The target is sulfiredoxin.

Target sequence: MSSDKLTSIHTAQIDEIHDVPLIVIRRPIPPVLDEVKVKSLMETYKTNPNQIPPIDVMWIKGSEGGNYYYSFGGCHRFEAVKRLKMEKIKCKLFQTSADDLLFYLGTKPDLK

Starting nanobody, numbered sequentially along the chain: QVQLVESGGGLVRPGGSLRLSCAASGSISSFFVVGWYRQAPGKQRELVARILREGFAGYADSVKGRFTISRDNAKNAVYLQMNSLKPEDTAVYYCNAGYTLSTSNSYWGQGTQVTVSS

This is the structural model for those sequences.
């Protein structure tokens, strides 16, 4: 209970953390990559992955029960994981509506 | 509890500029999203601009190209730079910060008045 109490103190700031397959994450913003930073992250993923924070991901439930994942940041972490051929990346999920996503995309995707 | 305090409002002529600031009592870097809303007399509060923790911003169509939202974690503040102001921008402007895009569990400031008139 005491260790759970410390975890629940951060509940309002912490969305669920999940290992999400790279192939389901949509990234509508082209990345701007610093190669030195990508290579440094690749090394850290191999040696001490717990030092690398999860990327922020918007999670949308579709109209027919589908799950959709959008990421707008974390391009260096995503690229590092991709180059290492890892199947999943740690994500902090933020439940989002398709209407809220319209505000950022300029169009509303038809997500089922 | 986090408190948000807006400043920088005032009276300005059409075509003028103002910079709104929002200071937070807690760490602004912990919020997933921060934004500005406005409410004109007799109208519903409307979203003006939002910026995500990782820097991506969205704007209402009525302000695109004229307003710029930014967040400065070092100064623990959120800004709204408002250029080419129009009488239609007259409103009380509210800062909002939250851990999700839903405003139901978010924090609001008290508002700052912006008046654009001759």
């Amino acid at each position: 209970m005491s260790s759970d109490k410390l975890t629940s103190i951060h509940t309002a700031q912490i969305d669920e953390i999940h290992d999400v397959p790279l192939i389901v994450i949509r990234r509508p913003i082209p990345p701007v990559l610093d190669e030195v930073k990508v290579k440094s992250l690749m090394e850290t993923y191999k040696t001490n992955p717990n030092q690398i924070p999860p990327i922020d991901v918007m999670w949308i439930k579709g109209s027919e029960g589908g799950n959709y994942y959008y990421s707008f940041g974390g391009c260096h972490r995503f690229e590092a994981v991709k180059r290492l051929k890892m199947e999943k990346i740690k994500c902090k999920l933020f439940q989002t509506s398709a209407d809220d996503l319209l505000f950022y995309l300029g169009t509303k995707p038809d997500l089922k | 509890q986090v408190q948000l305090v807006e400043s920088g409002g005032g009276l300005v002529r059409p075509g003028g500029s103002l910079r709104l600031s929002c200071a937070a009592s807690g760490s602004i870097s912990s919020f997933f999203v921060v934004g500005w809303y406005r409410q004109a007399p007799g109208k519903q509060r409307e979203l003006v601009a939002r910026i995500l923790r990782e820097g991506f911003a969205g704007y209402a169509d009525s302000v695109k190209g004229r307003f710029t939202i930014s967040r400065d974690n070092a100064k623990n503040a959120v800004y709204l730079q408002m250029n080419s102001l129009k009488p239609e921008d007259t409103a009380v402007y509210y800062c909002n910060a939250g851990y999700t895009l839903s405003t139901s569990n978010s924090y609001w400031g008290q508002g700052t008045q912006v008046t654009v008139s001759s």

All structures and binding changes described here are computational predictions, not experimental observations.

## Variant 1

The edit p.Tyr59Leu replaces a CDR2 residue that grazes target Phe103, while p.Leu101Lys replaces a CDR3 residue resting against target Met58, Thr96, Asp100 and Tyr104. According to the structural model, the pair decreases binding. No reliable pose emerges. Lysine may suit this largely nonpolar patch poorly, but the edits cannot be separated.

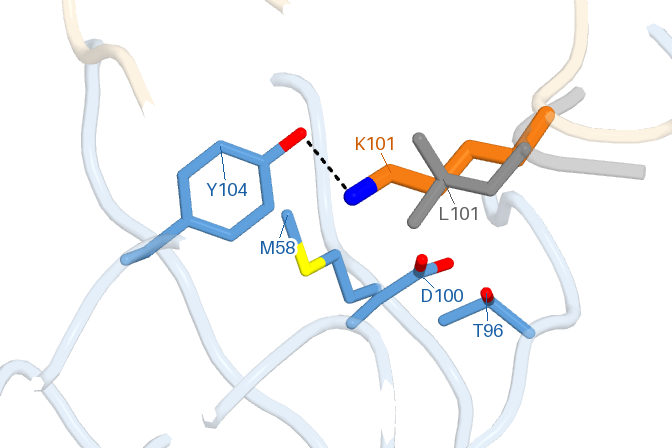
The p.Leu101Lys edit, with the old side chain gray, the new one orange, and target Met58, Thr96, Asp100 and Tyr104 blue. The close-ups each come from a single predicted structure, whose polar contacts are dashed; the text follows the consensus of the predictions, so the two can differ.

## Variant 2

Here p.Phe56Tyr accompanies p.Gly58Arg. In the parent, still the starting design, Phe56 lies against target Ile29, Phe72 and Tyr104, and Gly58 skims target Phe103 and Tyr104. After these CDR2 edits, the binder is predicted to lose much of its affinity. Its placement is uncertain; arginine may crowd the target's aromatic rings.

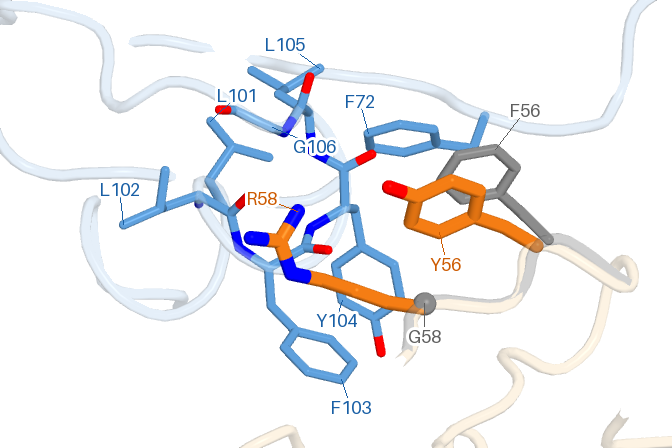
Edits p.Phe56Tyr and p.Gly58Arg, overlaid on the parent's pose near target Phe72, Phe103 and Tyr104.

## Variant 3

In CDR1, p.Phe32Leu trims a residue touching target Asp56, Met58 and Phe94, and p.Val33Ala trims one brushing target Tyr104. The change seems to help predicted binding, and this variant becomes the parent. Both positions keep their contacts. Elsewhere, the binder loses Arg50's salt bridge to target Asp100, Leu52's contact with target Met58 and Glu54's hydrogen bond to target Gly74, so the contacts do not explain the gain.

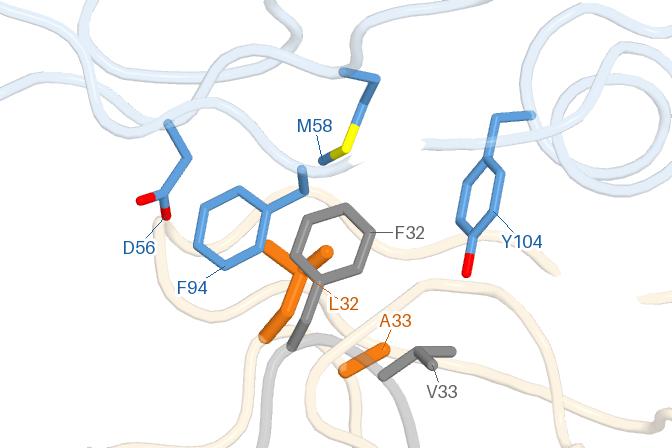
Edits p.Phe32Leu and p.Val33Ala with target Asp56, Met58, Phe94 and Tyr104.

## Variant 4

The reversal p.Leu32Phe, facing target Asp56, Met58 and Phe94, joins p.Gly58Arg, beside target Phe103 and Tyr104. This pair is expected to weaken the complex greatly. No dependable structure results. Arginine is the likelier cause, since variant 2 shares it and the starting design accommodates Phe32.

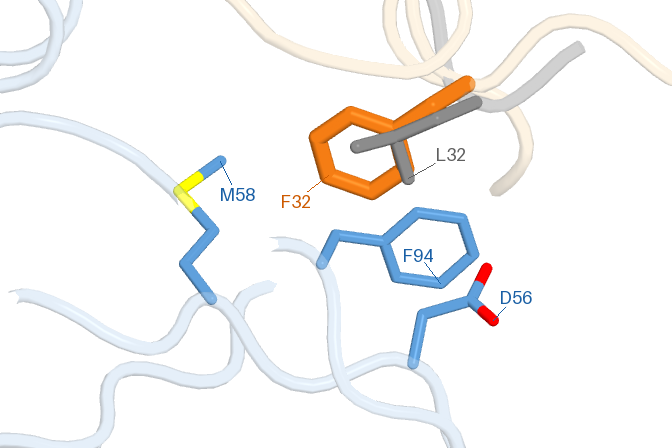
The p.Leu32Phe edit with target Asp56, Met58 and Phe94.

## Variant 5

Alone, p.Gly58Asp replaces the glycine that lightly touches target Phe103 and Tyr104. The variant is predicted to bind far more weakly than the parent. Its pose is unresolved, but burying a carboxylate against aromatic rings would plausibly cost it its surrounding water with little in return.

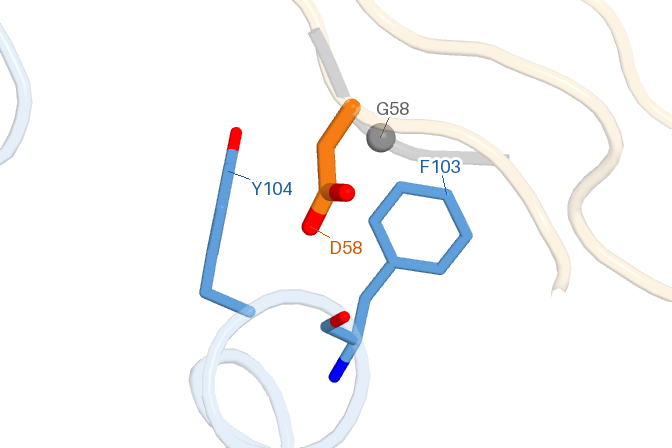
The p.Gly58Asp edit beside target Phe103 and Tyr104.

## Variant 6

The CDR2 edit p.Leu52Arg removes a leucine nestled against target Phe72 and Tyr104. According to the structural model, it sharply decreases binding. No trustworthy pose remains, and a long, charged side chain probably fits this aromatic surface poorly.

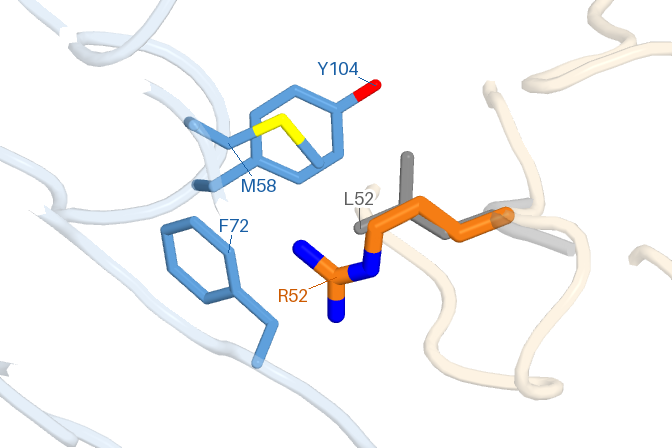
The p.Leu52Arg edit, overlaid on the parent's pose near target Met58, Phe72 and Tyr104.

## Variant 7

Now p.Leu52Arg, at the same contact with target Phe72 and Tyr104, accompanies p.Asn105Phe, at a CDR3 position with no lasting target contact. After both edits, the binder is expected to show a large loss in affinity. The pose is again uncertain, and the phenylalanine apparently cannot offset the arginine.

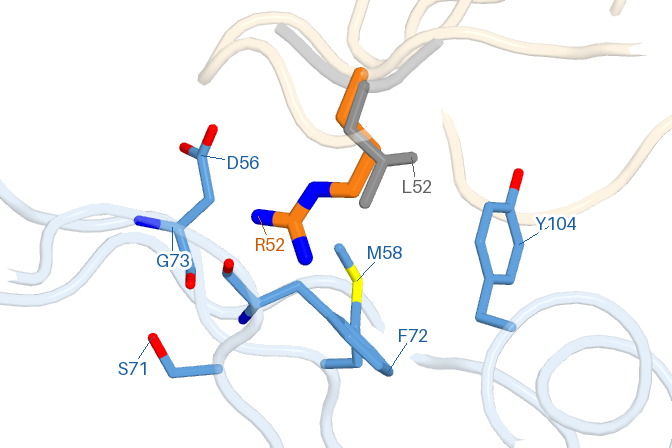
The p.Leu52Arg edit, overlaid on the parent's pose near target Asp56, Met58, Phe72 and Tyr104.

## Variant 8

The edit p.Glu54Asn shortens and neutralizes a CDR2 residue. The parent's glutamate forms a salt bridge with target Arg77, touches target Gly73 and hydrogen-bonds to the backbone of target Asp56, despite their like charges. The change seems to hurt predicted binding badly. Without a reliable pose, loss of the salt bridge is only a plausible explanation.

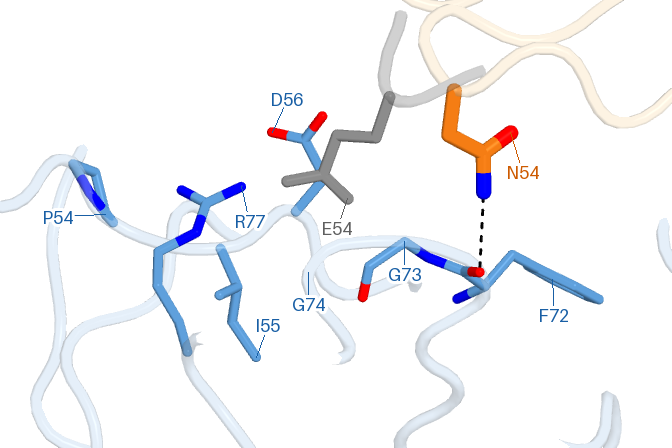
The p.Glu54Asn edit with target Asp56, Gly73, Gly74 and Arg77.

## Variant 9

With p.Glu54Asp, the residue reaching target Asp56, Gly73 and Arg77 is shortened but stays acidic. This edit is expected to weaken the complex. Aspartate touches target Gly73 and hydrogen-bonds to its backbone, but loses target Asp56 and Arg77. The penalty is milder than with asparagine, suggesting that both charge and reach matter.

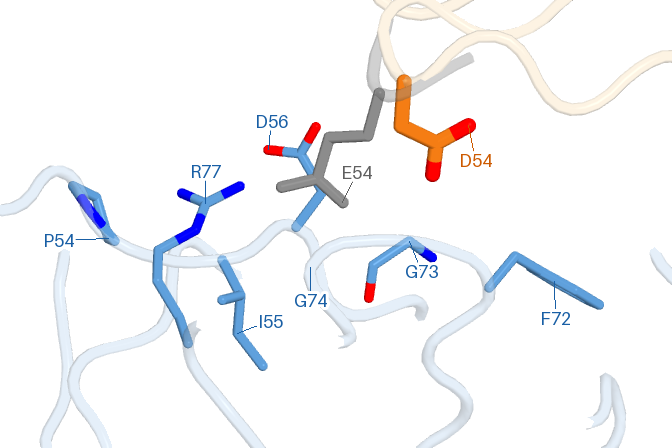
The p.Glu54Asp edit with target Asp56, Gly73, Gly74 and Arg77.

## Variant 10

In CDR3, p.Ser102Val replaces a serine that just reaches target Asp100. The variant is predicted to bind more weakly than the parent. Valine makes no persistent contact, and other contacts rearrange: binder Leu101 leaves target Tyr104, while binder Leu52 replaces Leu32 against target Met58. The branched side chain may disturb the loop.

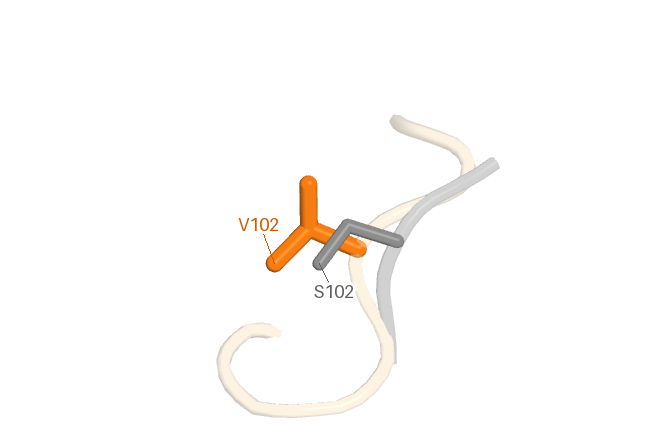
The p.Ser102Val edit, with the parent overlaid on the new pose and no target residue close enough to draw.

## Variant 11

The edit p.Leu101Arg puts a charge where leucine meets target Met58, Thr96, Asp100 and Tyr104. According to the structural model, it decreases binding. The new arginine finds no steady partner, although binder Arg50 regains its salt bridge to target Asp100. Together with variant 1, this suggests that the site prefers a hydrophobic residue.

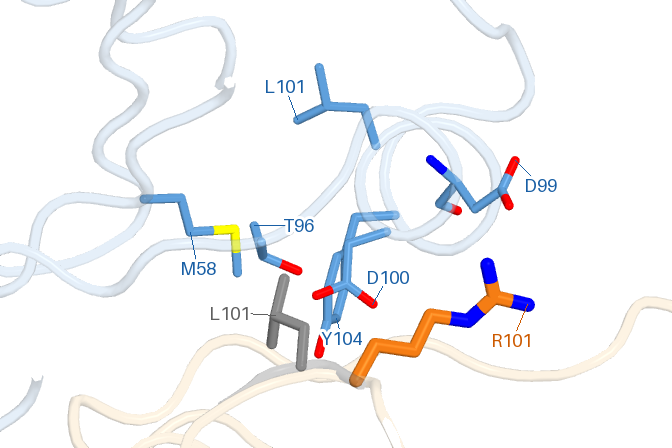
The p.Leu101Arg edit with target Met58, Thr96, Asp100 and Tyr104.

## Variant 12

The edit p.Gly58Ala adds a methyl group where glycine grazes target Phe103 and Tyr104. After this edit, the binder is predicted to gain affinity, and it becomes the parent. Alanine now sits against both residues. There is apparently room for a small nonpolar group, though not for the larger, charged ones tried earlier.

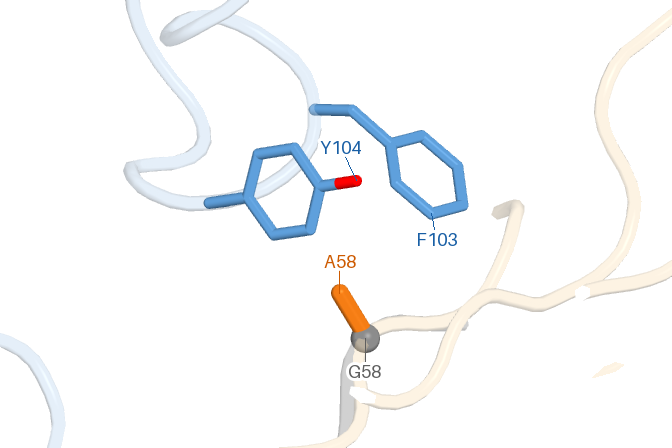
The p.Gly58Ala edit beside target Phe103 and Tyr104.

## Variant 13

With p.Leu101Phe, an aromatic residue replaces the leucine touching target Met58, Thr96, Asp100 and Tyr104. The change seems to help modelled binding and is carried forward. Phenylalanine contacts target Asp56, Val57, Met58, Phe94 and Tyr104, and its backbone hydrogen-bonds to that tyrosine. Binder Arg50 and Thr103 gain hydrogen bonds to target Tyr104 and Asp100, respectively. The broad ring probably fills the site better, outweighing losses such as binder Leu52's contact with target Phe72.

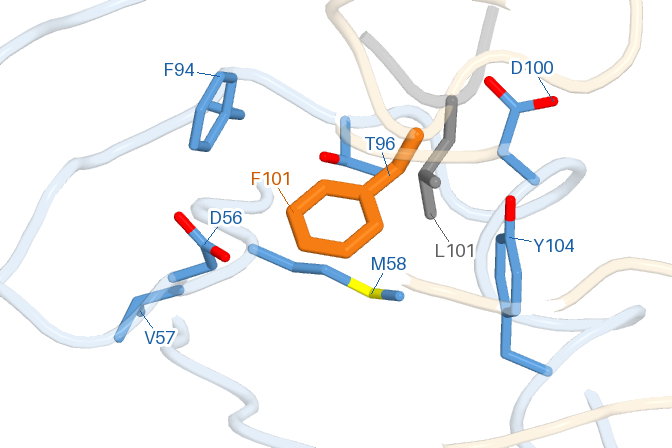
The p.Leu101Phe edit with target Asp56, Val57, Met58, Phe94 and Tyr104.

## Variant 14

Here p.Arg50Phe accompanies p.Thr100Gly. Binder Arg50 lies along target Phe103 and Tyr104, hydrogen-bonding to the latter, while binder Thr100 brushes target Phe94. The pair is expected to weaken the complex severely. The pose shifts: Phe50 meets target Phe72 and Tyr104, and framework Tyr37 engages target Phe103, but binder Leu52 and Phe56 lose target Tyr104. Either the new ring or a more flexible CDR3 could be responsible.

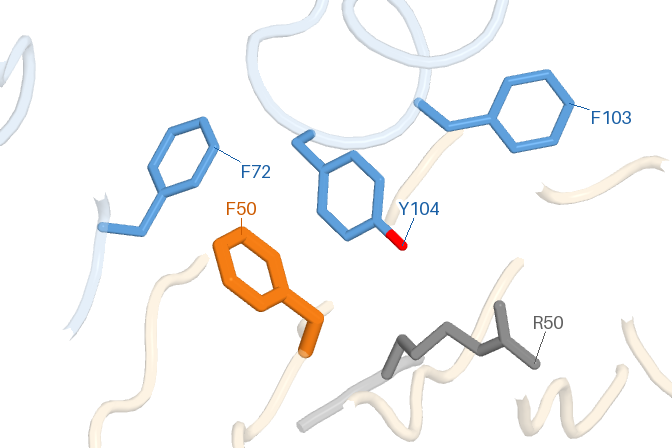
The p.Arg50Phe edit with target Phe72, Phe103 and Tyr104.

## Variant 15

The edits p.Arg50Ile and p.Leu52Lys replace residues that both touch target Tyr104, with Arg50 also meeting target Phe103. The variant is predicted to bind far more weakly than the parent. It cannot be placed reliably. Removing arginine's hydrogen bond may contribute, as may a charge at position 52, echoing variant 6.

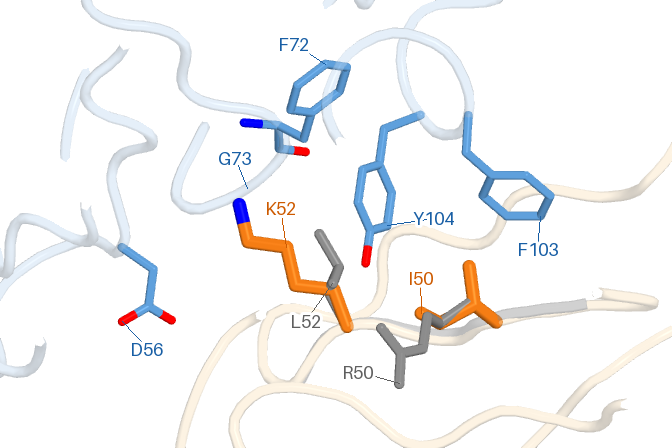
Edits p.Arg50Ile and p.Leu52Lys, overlaid on the parent's pose near target Phe72, Phe103 and Tyr104.

## Variant 16

The edit p.Phe101Val shrinks the residue spanning target Asp56, Val57, Met58, Phe94 and Tyr104. According to the structural model, it greatly decreases binding. Valine touches target Met58, Thr96, Asp100 and Tyr104, much like the original leucine, and binder Thr103 loses its hydrogen bonds to target Asp100. Size and shape therefore appear to matter alongside hydrophobicity.

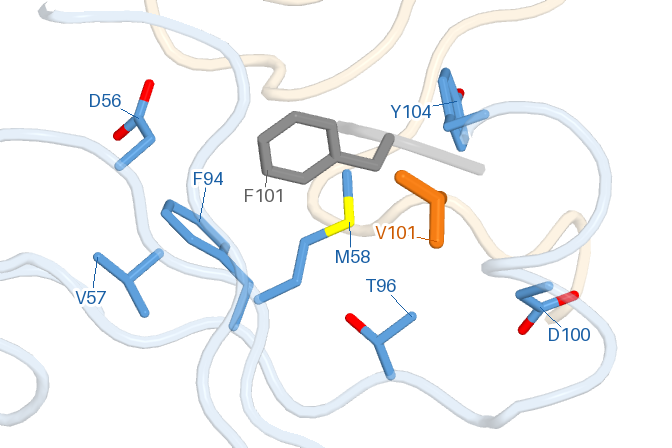
The p.Phe101Val edit with target Asp56, Val57, Met58, Phe94 and Tyr104.

## Variant 17

The edit p.Phe56Tyr adds a hydroxyl to the ring contacting target Ile29, Phe72 and Tyr104, while p.Tyr99Phe removes one from a ring skimming target Phe94. After both, the binder is predicted to roughly match the parent's affinity, and the parent is retained. The contacts persist, and Tyr56 adds a hydrogen bond to the backbone of target Tyr104. That bond may merely repay the cost of shedding water, or the edits may offset each other.

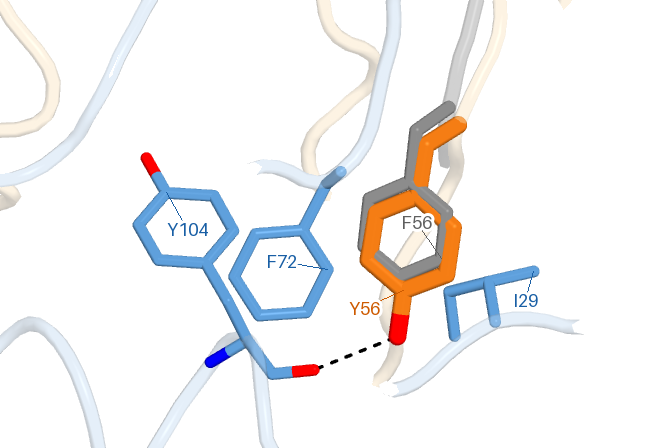
The p.Phe56Tyr edit with target Ile29, Phe72 and Tyr104.

## What the predictions favor

The best design is variant 13, which carries p.Phe32Leu, p.Val33Ala, p.Gly58Ala and p.Leu101Phe. Its interface is modelled with confidence, and its predicted binding is far better than the starting design's.

Final sequence: QVQLVESGGGLVRPGGSLRLSCAASGSISSFLAVGWYRQAPGKQRELVARILREGFAAYADSVKGRFTISRDNAKNAVYLQMNSLKPEDTAVYYCNAGYTFSTSNSYWGQGTQVTVSS

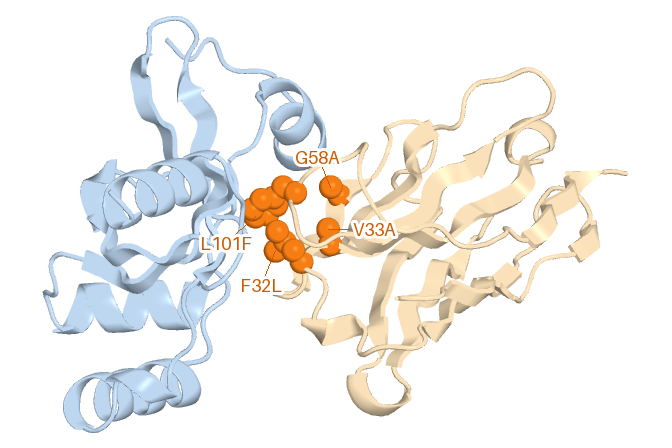
The final complex, with the target pale blue, the binder pale orange and side chains that differ from the start as orange spheres.

The predictions favor a binder that covers target Phe72, Phe103 and Tyr104 with closely fitting, mostly nonpolar side chains: leucines at 47 and 52, an aromatic ring at 56 and a small alanine at 58. Binder position 101 does best with phenylalanine, which reaches the target strands bearing Met58 and Phe94. In CDR1, Leu32 and Ala33 are favored as a pair.

Polar contacts complete the modelled interface. Binder Glu54 has the charge and length to reach target Arg77, while binder Arg50, Arg53 and Thr103 pair with target Tyr104, Asp56 and Asp100, respectively. The predictions argue against positive charge at binder positions 52 and 101, larger charged residues at 58, a shorter side chain at 54, and valine at 101 or 102. Replacing Arg50 also looks risky, although that evidence comes only from paired edits.